The target was the EthD domain-containing protein from Hypocreales, and the binder was a minibinder of 77 residues.

Target sequence: MSYVVTVLYPHREGATFDHKYYLDKHMPLVDRHWKPAGLQKWEIVDFDFSADGKAPQFSVAAVLTWKDEESSKAALAGPGGAEIVGDIVKFSSEQPIIIAGRLAATG

Starting binder sequence: GKEKSLKLTESELAALKFAFGKRMPRAGEVIKRIEENGDIITEEQLEKLKRYAAEMSPNYSQGARIALASIERRRAQ

Predicted starting complex, target first:
Amino acid sequence: MSYVVTVLYPHREGATFDHKYYLDKHMPLVDRHWKPAGLQKWEIVDFDFSADGKAPQFSVAAVLTWKDEESSKAALAGPGGAEIVGDIVKFSSEQPIIIAGRLAATG
Amino acid sequence: GKEKSLKLTESELAALKFAFGKRMPRAGEVIKRIEENGDIITEEQLEKLKRYAAEMSPNYSQGARIALASIERRRAQ
């Protein structure tokens, strides 16, 4: 059963996010470590809207689809996990929130 | 006797520094001493950082927890 890890970068006054580094450097690093480990795809969302009319609570999300829960947890706990989270300081002023769950349905 | 020791990877150190930052000054002091000792972490320092990560809001501690798990695994090998 597919397992989805969502990485949410908080939006706040003064927060910065380097999209060029993220796509040119960070995501290839993710590919190198995690594609062989069971990551099936990643999707990046740049948030620009909140229904309440305020700035979105998050600026960027990475939606990571894994083949299963065991693979995702092993990868995060493995040597790639430390390398990938250690790289975040190079593109984000903010610590992300990482949440995950089973892919319950598609339409 | 001498405790088990391990040189942190550049990534592990960066993750710890970023996650703890100025949010947990006591952890910052431990990290500074690790850096002063050639990036070598002792078992006592590892246990202190694990306790400090447990005291943090979950929203800020996830990167530190991932790095600490990496360190613990490598030390156990």

Every structure and every verdict on binding described here was computed; nothing was measured in the laboratory.

The first round made the substitution G63L in the starting design, which served as the current lead. G63 sat on the binder's helix 4, close to the target's V85 and Q95 but hardly in contact with either. The substitution was predicted to be helpful, and L63 was carried forward. In the model, L63 rested against the target's V85, I88, Q95 and P96. Elsewhere, the binder's E12 and A15 reached the target's A82, and the backbone of F18 formed a hydrogen bond to Q95, while F18 gave up its contacts with S93 and E94. The likely reason is that leucine offered a nonpolar side chain to a largely nonpolar patch where glycine had none.

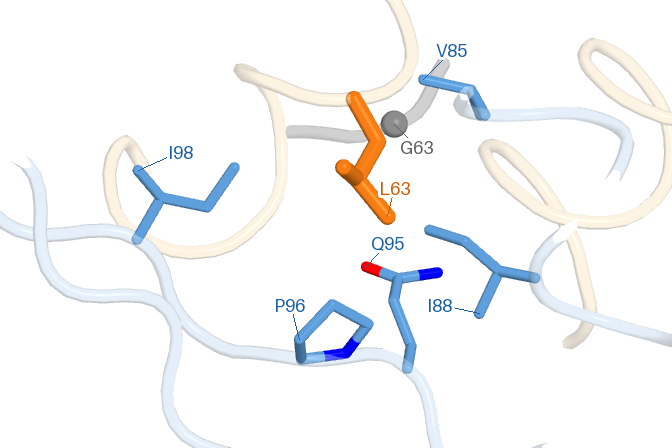
Close-up of G63L with the target's V85, I88, Q95, P96 and I98; the old side chain is gray, the new one orange and the target's residues blue. Dashes in these pictures mark polar contacts in a single prediction; the text counts only contacts that most of the models share.

The next round tried A19Q. A19, on the binder's helix 1, made a hydrogen bond to the target's Q95 through its backbone. Glutamine here was predicted to be harmful, and A19 was kept. The backbone bond survived and the new side chain added a second hydrogen bond to Q95, yet E12 and A15 lost the target's A82, and L63 lost Q95. The bulkier side chain may have cost more in neighbouring contacts than its own bond returned.

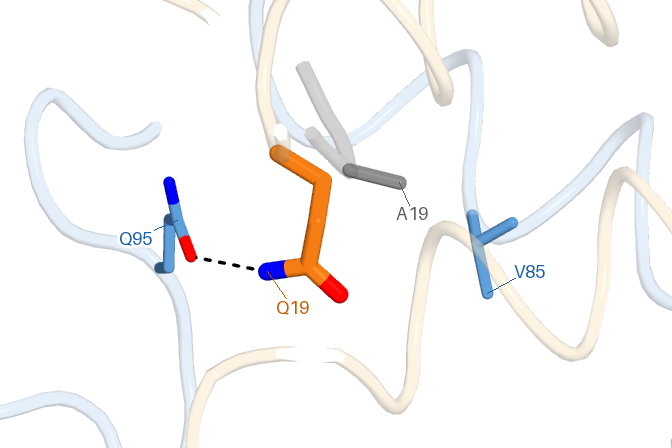
Close-up of A19Q with the target's V85 and Q95.

Three substitutions then came together: E12L + Y60R + S70T. On helix 1, E12 lay against the target's A82. On helix 4, Y60 touched I97, while S70 touched G81 and A82 and its side chain formed a hydrogen bond to the backbone of A82. The combination was predicted to be strongly harmful, so the current lead stood. The model gave no reliable placement of the binder, leaving no new contacts to interpret, and nothing in this round separates the three changes.

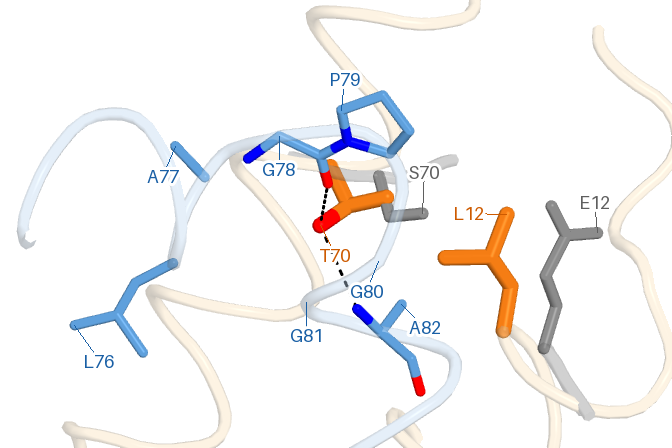
Close-up of E12L and S70T with the target's L76, A77, G78, P79, G80, G81 and A82.

R23M changed a loop residue of the binder whose side chain formed a hydrogen bond to the target's Q95. This, too, was predicted to be harmful, and R23 stayed. M23 still touched Q95, but the hydrogen bond was gone. Methionine is a poor substitute for arginine in polar contacts, which probably explains the loss.

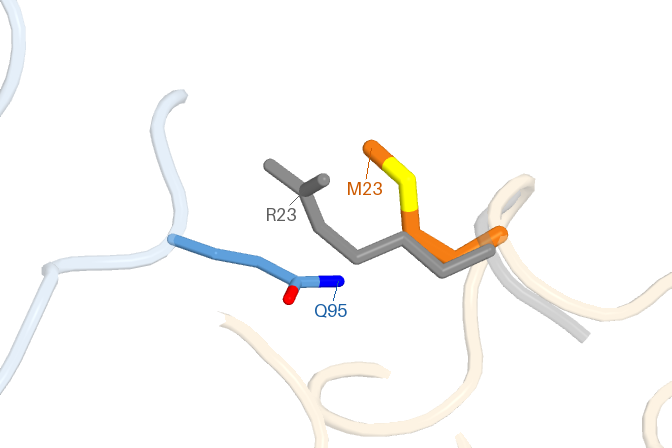
Close-up of R23M with the target's Q95.

In the following round the substitution was N59R, on the binder's helix 4, where N59 rested against the target's I97. It was predicted to be harmless, neither better nor worse than the current lead, which kept N59. R59 held no lasting contact with the target, while the side chain of S70 gained a hydrogen bond to the backbone of G78. The contact between N59 and I97 therefore seems to have mattered little.

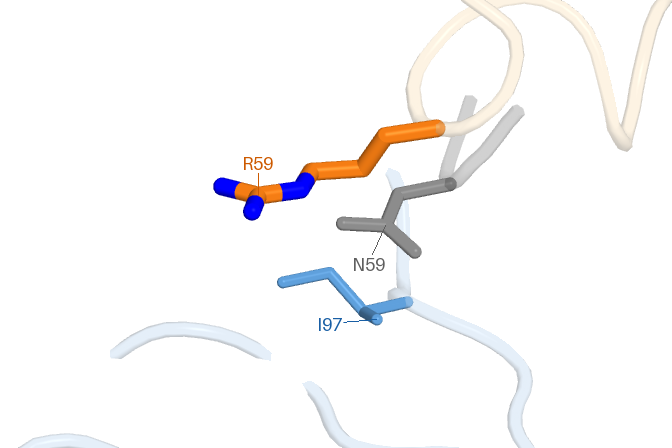
Close-up of N59R with the target's I97.

A69R addressed another helix 4 position, where the small A69 sat against the target's A77. The prediction was again of a harmless change, and A69 was retained. R69 kept the contact with A77. The side chain of S70 gained hydrogen bonds to the backbones of G78 and P79, whereas R73 lost its contact with P79. This position apparently tolerated a long, charged side chain, without profiting from it.

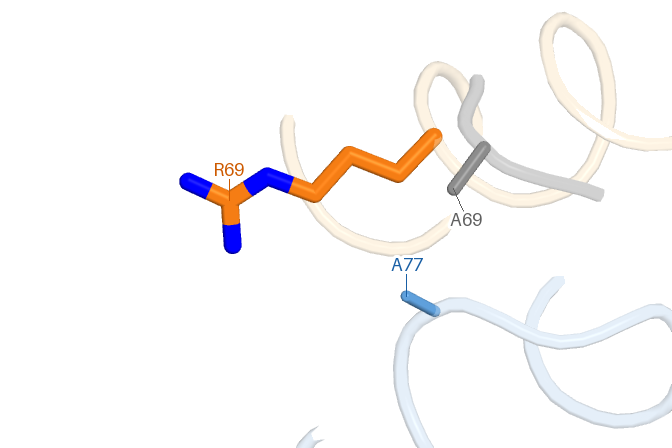
Close-up of A69R with the target's A77.

The substitution F18P came next. F18, on helix 1, lay against the target's I88, V89 and Q95, and its backbone formed a hydrogen bond to Q95. Proline was predicted to be strongly harmful, and F18 remained. P18 still touched V89 and Q95 but lost I88 and the backbone bond. The backbone bond from A19 to Q95 disappeared as well, as did the contact between R73 and P79, although S70 gained a side-chain hydrogen bond to the backbone of G78. Proline is smaller than phenylalanine and fits poorly within a helix, a probable cause of the damage.

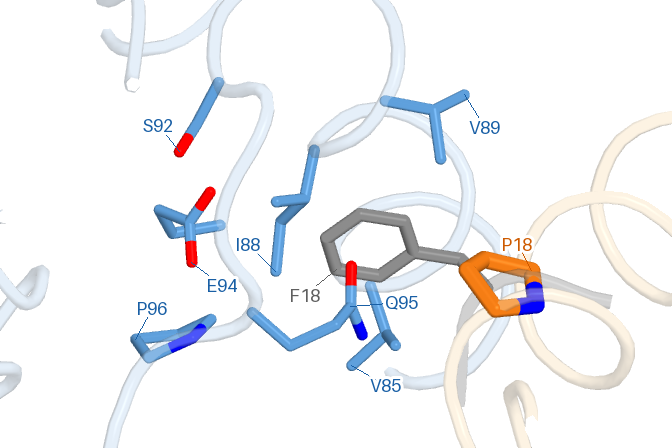
Close-up of F18P with the target's V85, I88, V89, S92, E94, Q95 and P96.

R73Y was made on helix 4, where R73 rested against the target's G78 and P79. The change was predicted to be helpful, and Y73 joined L63 in the current lead. Y73 touched the same two residues, and the side chain of S70 gained hydrogen bonds to the backbones of G80 and G81. An aromatic ring may simply suit this glycine and proline surface better than a charged chain does.

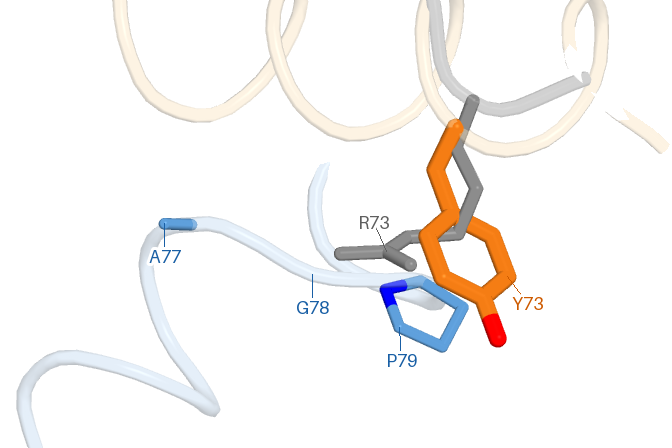
Close-up of R73Y with the target's A77, G78 and P79.

With I66M, the binder's helix 4 exchanged one nonpolar residue for another. I66 had lain against the target's G81 and V85. No real difference from the current lead was predicted, making the substitution harmless, and I66 was kept. M66 held V85, released G81 and reached W34 and L76. Meanwhile A67 lost A82, and S70 lost its hydrogen bond to the backbone of G81. Gains and losses may have roughly cancelled, since both side chains are nonpolar and of similar size.

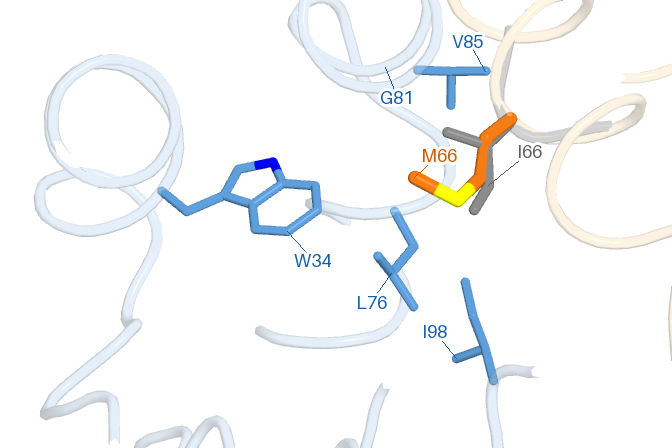
Close-up of I66M with the target's W34, L76, G81, V85 and I98.

A15F enlarged a helix 1 residue that touched the target's A82 and V85. It was predicted to be strongly harmful, and A15 was retained. The model could not settle on a dependable arrangement, so there are no new contacts to describe. Phenylalanine is much larger than alanine, and a lack of room beside A82 and V85 is the likely, though unproven, explanation.

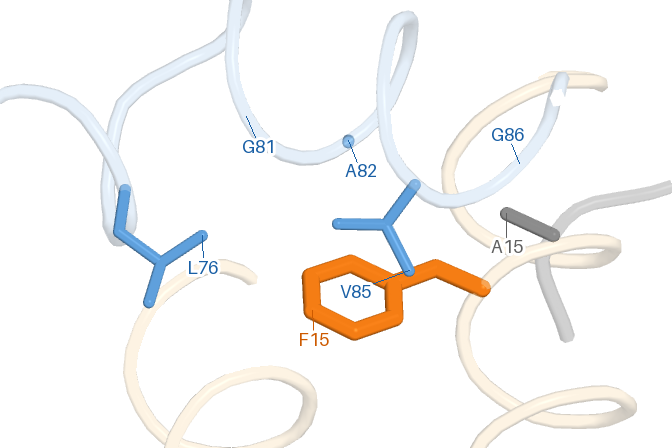
Close-up of A15F with the target's L76, G81, A82, V85 and G86.

Position 19 was revisited with A19E. As before, the backbone of A19 formed a hydrogen bond to the target's Q95. Glutamate was predicted to be strongly harmful, a larger setback than glutamine had been, and alanine stayed. The backbone bond remained and F18 gained contacts with S93 and E94, but E12, A15 and A67 all lost the target's A82. That loss of contact also accompanied A19Q; the added negative charge, not far from the target's own E94, may have made matters worse.

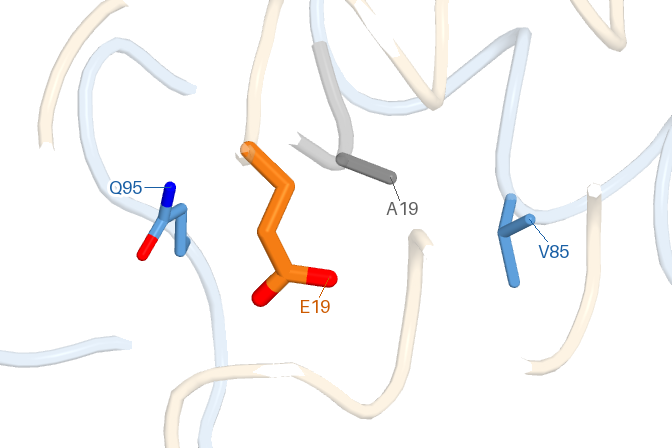
Close-up of A19E with the target's V85 and Q95.

Q62N shortened a helix 4 side chain that touched the target's I98 and formed a hydrogen bond to its backbone. The substitution was predicted to be harmless, and the current lead kept Q62. N62 preserved both interactions, while R23 formed a hydrogen bond to Q95 and Y60 touched I97. Asparagine carries the same amide group as glutamine, which probably accounts for the even result.

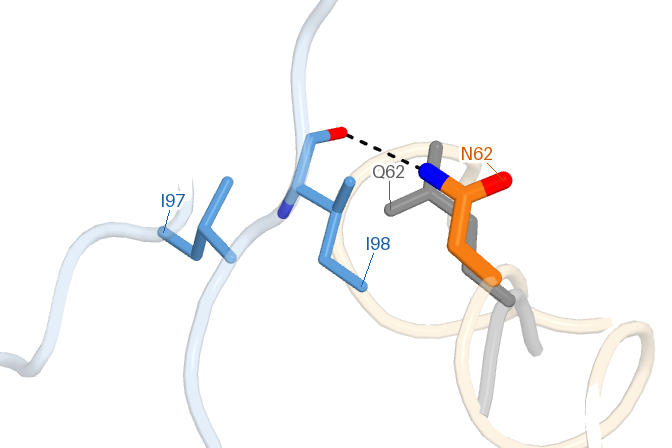
Close-up of Q62N with the target's I97 and I98.

Another combined round brought S11A + L63I + A67I. S11, on helix 1, touched the target's E83. On helix 4, L63 lay against V85, I88, Q95 and P96, and A67 against A82. Together the changes were predicted to be strongly harmful, and none was adopted. A11 still met E83, and I67 added V85 to A82, but I63 kept only Q95 and P96. Further losses were the contacts of A14 with G86, A15 with A82 and I66 with G81. The shrunken nonpolar contact at position 63 may have contributed, but the round cannot say which substitution did the harm.

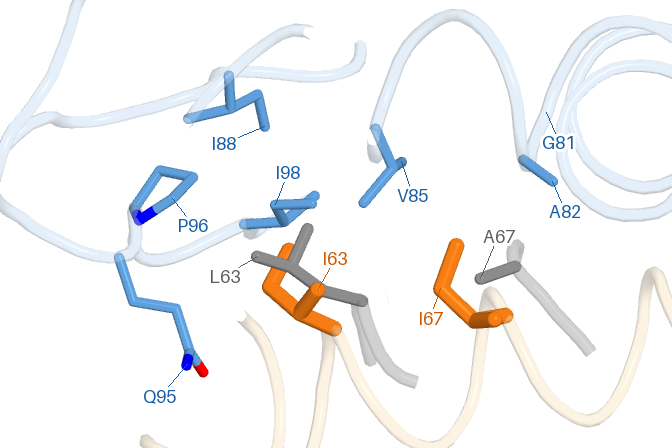
Close-up of L63I and A67I with the target's G81, A82, V85, I88, Q95, P96 and I98.

S11A was then tested alone, again replacing a serine that touched the target's E83. By itself it was predicted to be harmless, and S11 was kept. A11 made the same contact, so the serine hydroxyl seems to have added little in this setting. The result also makes S11A an unlikely sole cause of the previous round's failure.

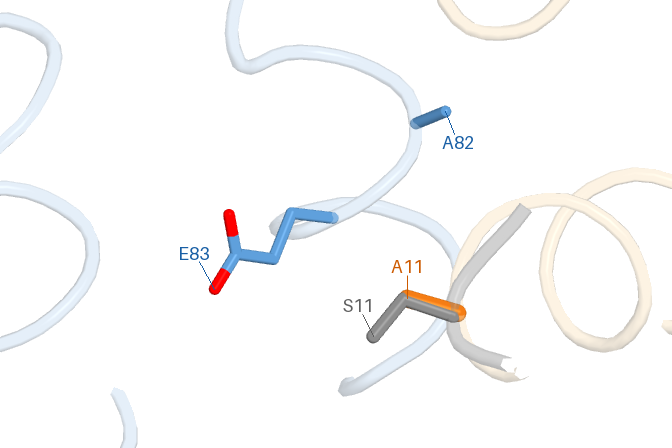
Close-up of S11A with the target's A82 and E83.

E12Y + L63M + R75M followed. E12 touched the target's A82, L63 lay against V85, I88, Q95 and P96, and R75, on helix 4, had no lasting contact with the target. The trio was predicted to be helpful, and all three substitutions entered the current lead alongside Y73. Y12 touched A82 and E83, and its side chain formed a hydrogen bond to the backbone of P79. M63 gave up I88 but gained I98, while M75 still touched nothing steadily. S11 gained a hydrogen bond to E83. S70 exchanged its bond to the backbone of G80 for one to that of G78, and its contact with G81 for one with P79; A67 lost A82. Replacing the negative E12 near the target's negative E83 may have helped, but the three effects were not separated.

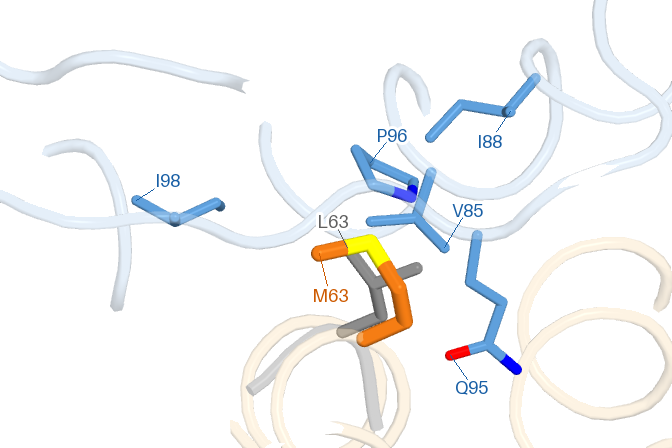
Close-up of L63M with the target's V85, I88, Q95, P96 and I98.

T9I + S11N + Y73F formed the next combination. T9, in a loop of the binder, only grazed the target's E83; S11 touched E83 and formed a hydrogen bond to it; Y73 rested against G78 and P79. The set was predicted to be strongly harmful, and all three original residues stayed. No trustworthy placement emerged from the model, so the contacts explain nothing here, and the blame cannot be divided.

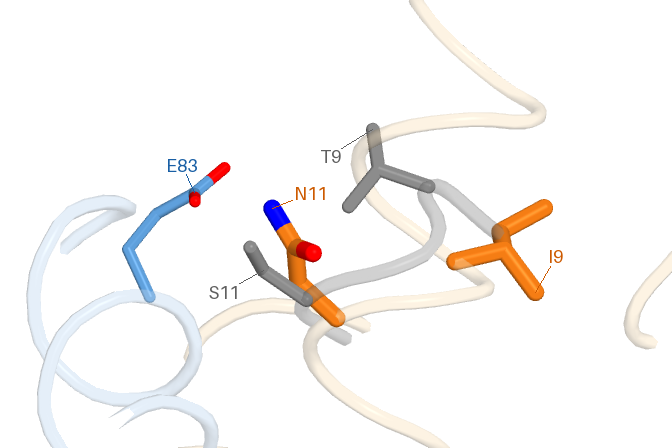
Close-up of T9I and S11N with the target's E83, the variant laid onto the earlier design's pose.

F18M returned to the helix 1 phenylalanine that met the target's I88, V89 and Q95 and whose backbone formed a hydrogen bond to Q95. Methionine was predicted to be strongly harmful, and F18 was retained. M18 kept all of these interactions and even added V85. R23 gained a hydrogen bond to Q95, and N59 and Y60 reached I97. Against this, S11 lost E83 entirely, and Q62 lost its hydrogen bond to the backbone of I98. Contacts at position 18 do not explain the result; loss of the aromatic ring is a possible reason.

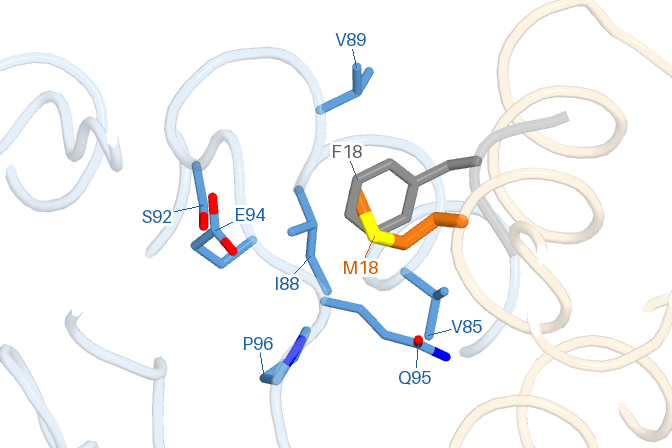
Close-up of F18M with the target's V85, I88, V89, S92, E94, Q95 and P96.

Q62A removed the side chain that formed a hydrogen bond to the backbone of the target's I98 while also touching that residue. It was predicted to be strongly harmful, and Q62 stayed. A62 still touched I98, but the hydrogen bond was lost, as was the one from S11 to E83. Alanine's side chain cannot form hydrogen bonds, whereas that of asparagine, harmless at this position, can.

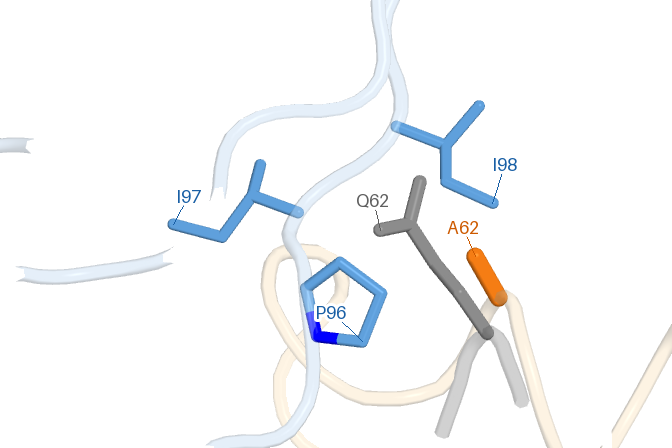
Close-up of Q62A with the target's P96, I97 and I98.

The best design overall was therefore the current lead carrying Y12, M63, Y73 and M75, predicted to be far better than the starting design.

Best binder sequence: GKEKSLKLTESYLAALKFAFGKRMPRAGEVIKRIEENGDIITEEQLEKLKRYAAEMSPNYSQMARIALASIEYRMAQ

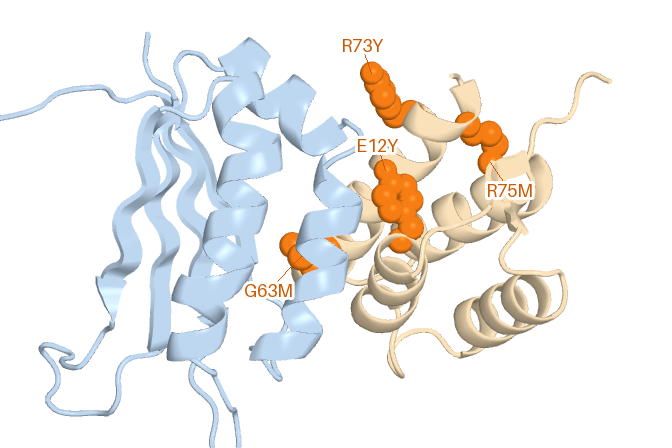
The whole final complex, with the target pale blue, the binder pale orange and the side chains that differ from the start shown as orange spheres.

Taken together, the predictions favor a binder that covers the nonpolar surface around the target's V85, I88, V89 and P96 while meeting the exposed polar groups at its edges. Position 18 calls for phenylalanine, since both proline and methionine were strongly harmful there. Position 63 favors a flexible nonpolar side chain: leucine improved on glycine, and methionine arrived within a helpful trio, while isoleucine appeared only in a harmful one. Position 62 needs a side chain that can form a hydrogen bond to the backbone of I98, as glutamine and asparagine do and alanine does not. At position 23, arginine is preferred to methionine for its polar contact with Q95.

Tyrosine at position 73 suits the target's G78 and P79. Tyrosine at position 12 looks promising near A82 and E83, though its own share of the gain is unknown. Position 66 accepts isoleucine or methionine, and position 11 accepted alanine in place of serine before Y12 was introduced. Positions 59 and 69 tolerated arginine without benefit.

The predictions also advise against bulk at position 15, where phenylalanine was strongly harmful, and against larger polar or negatively charged side chains at position 19, where alanine outperformed both glutamine and glutamate. The failed combinations involving positions 9, 60, 67 and 70 offer caution rather than firm rules, because no round tested those changes singly.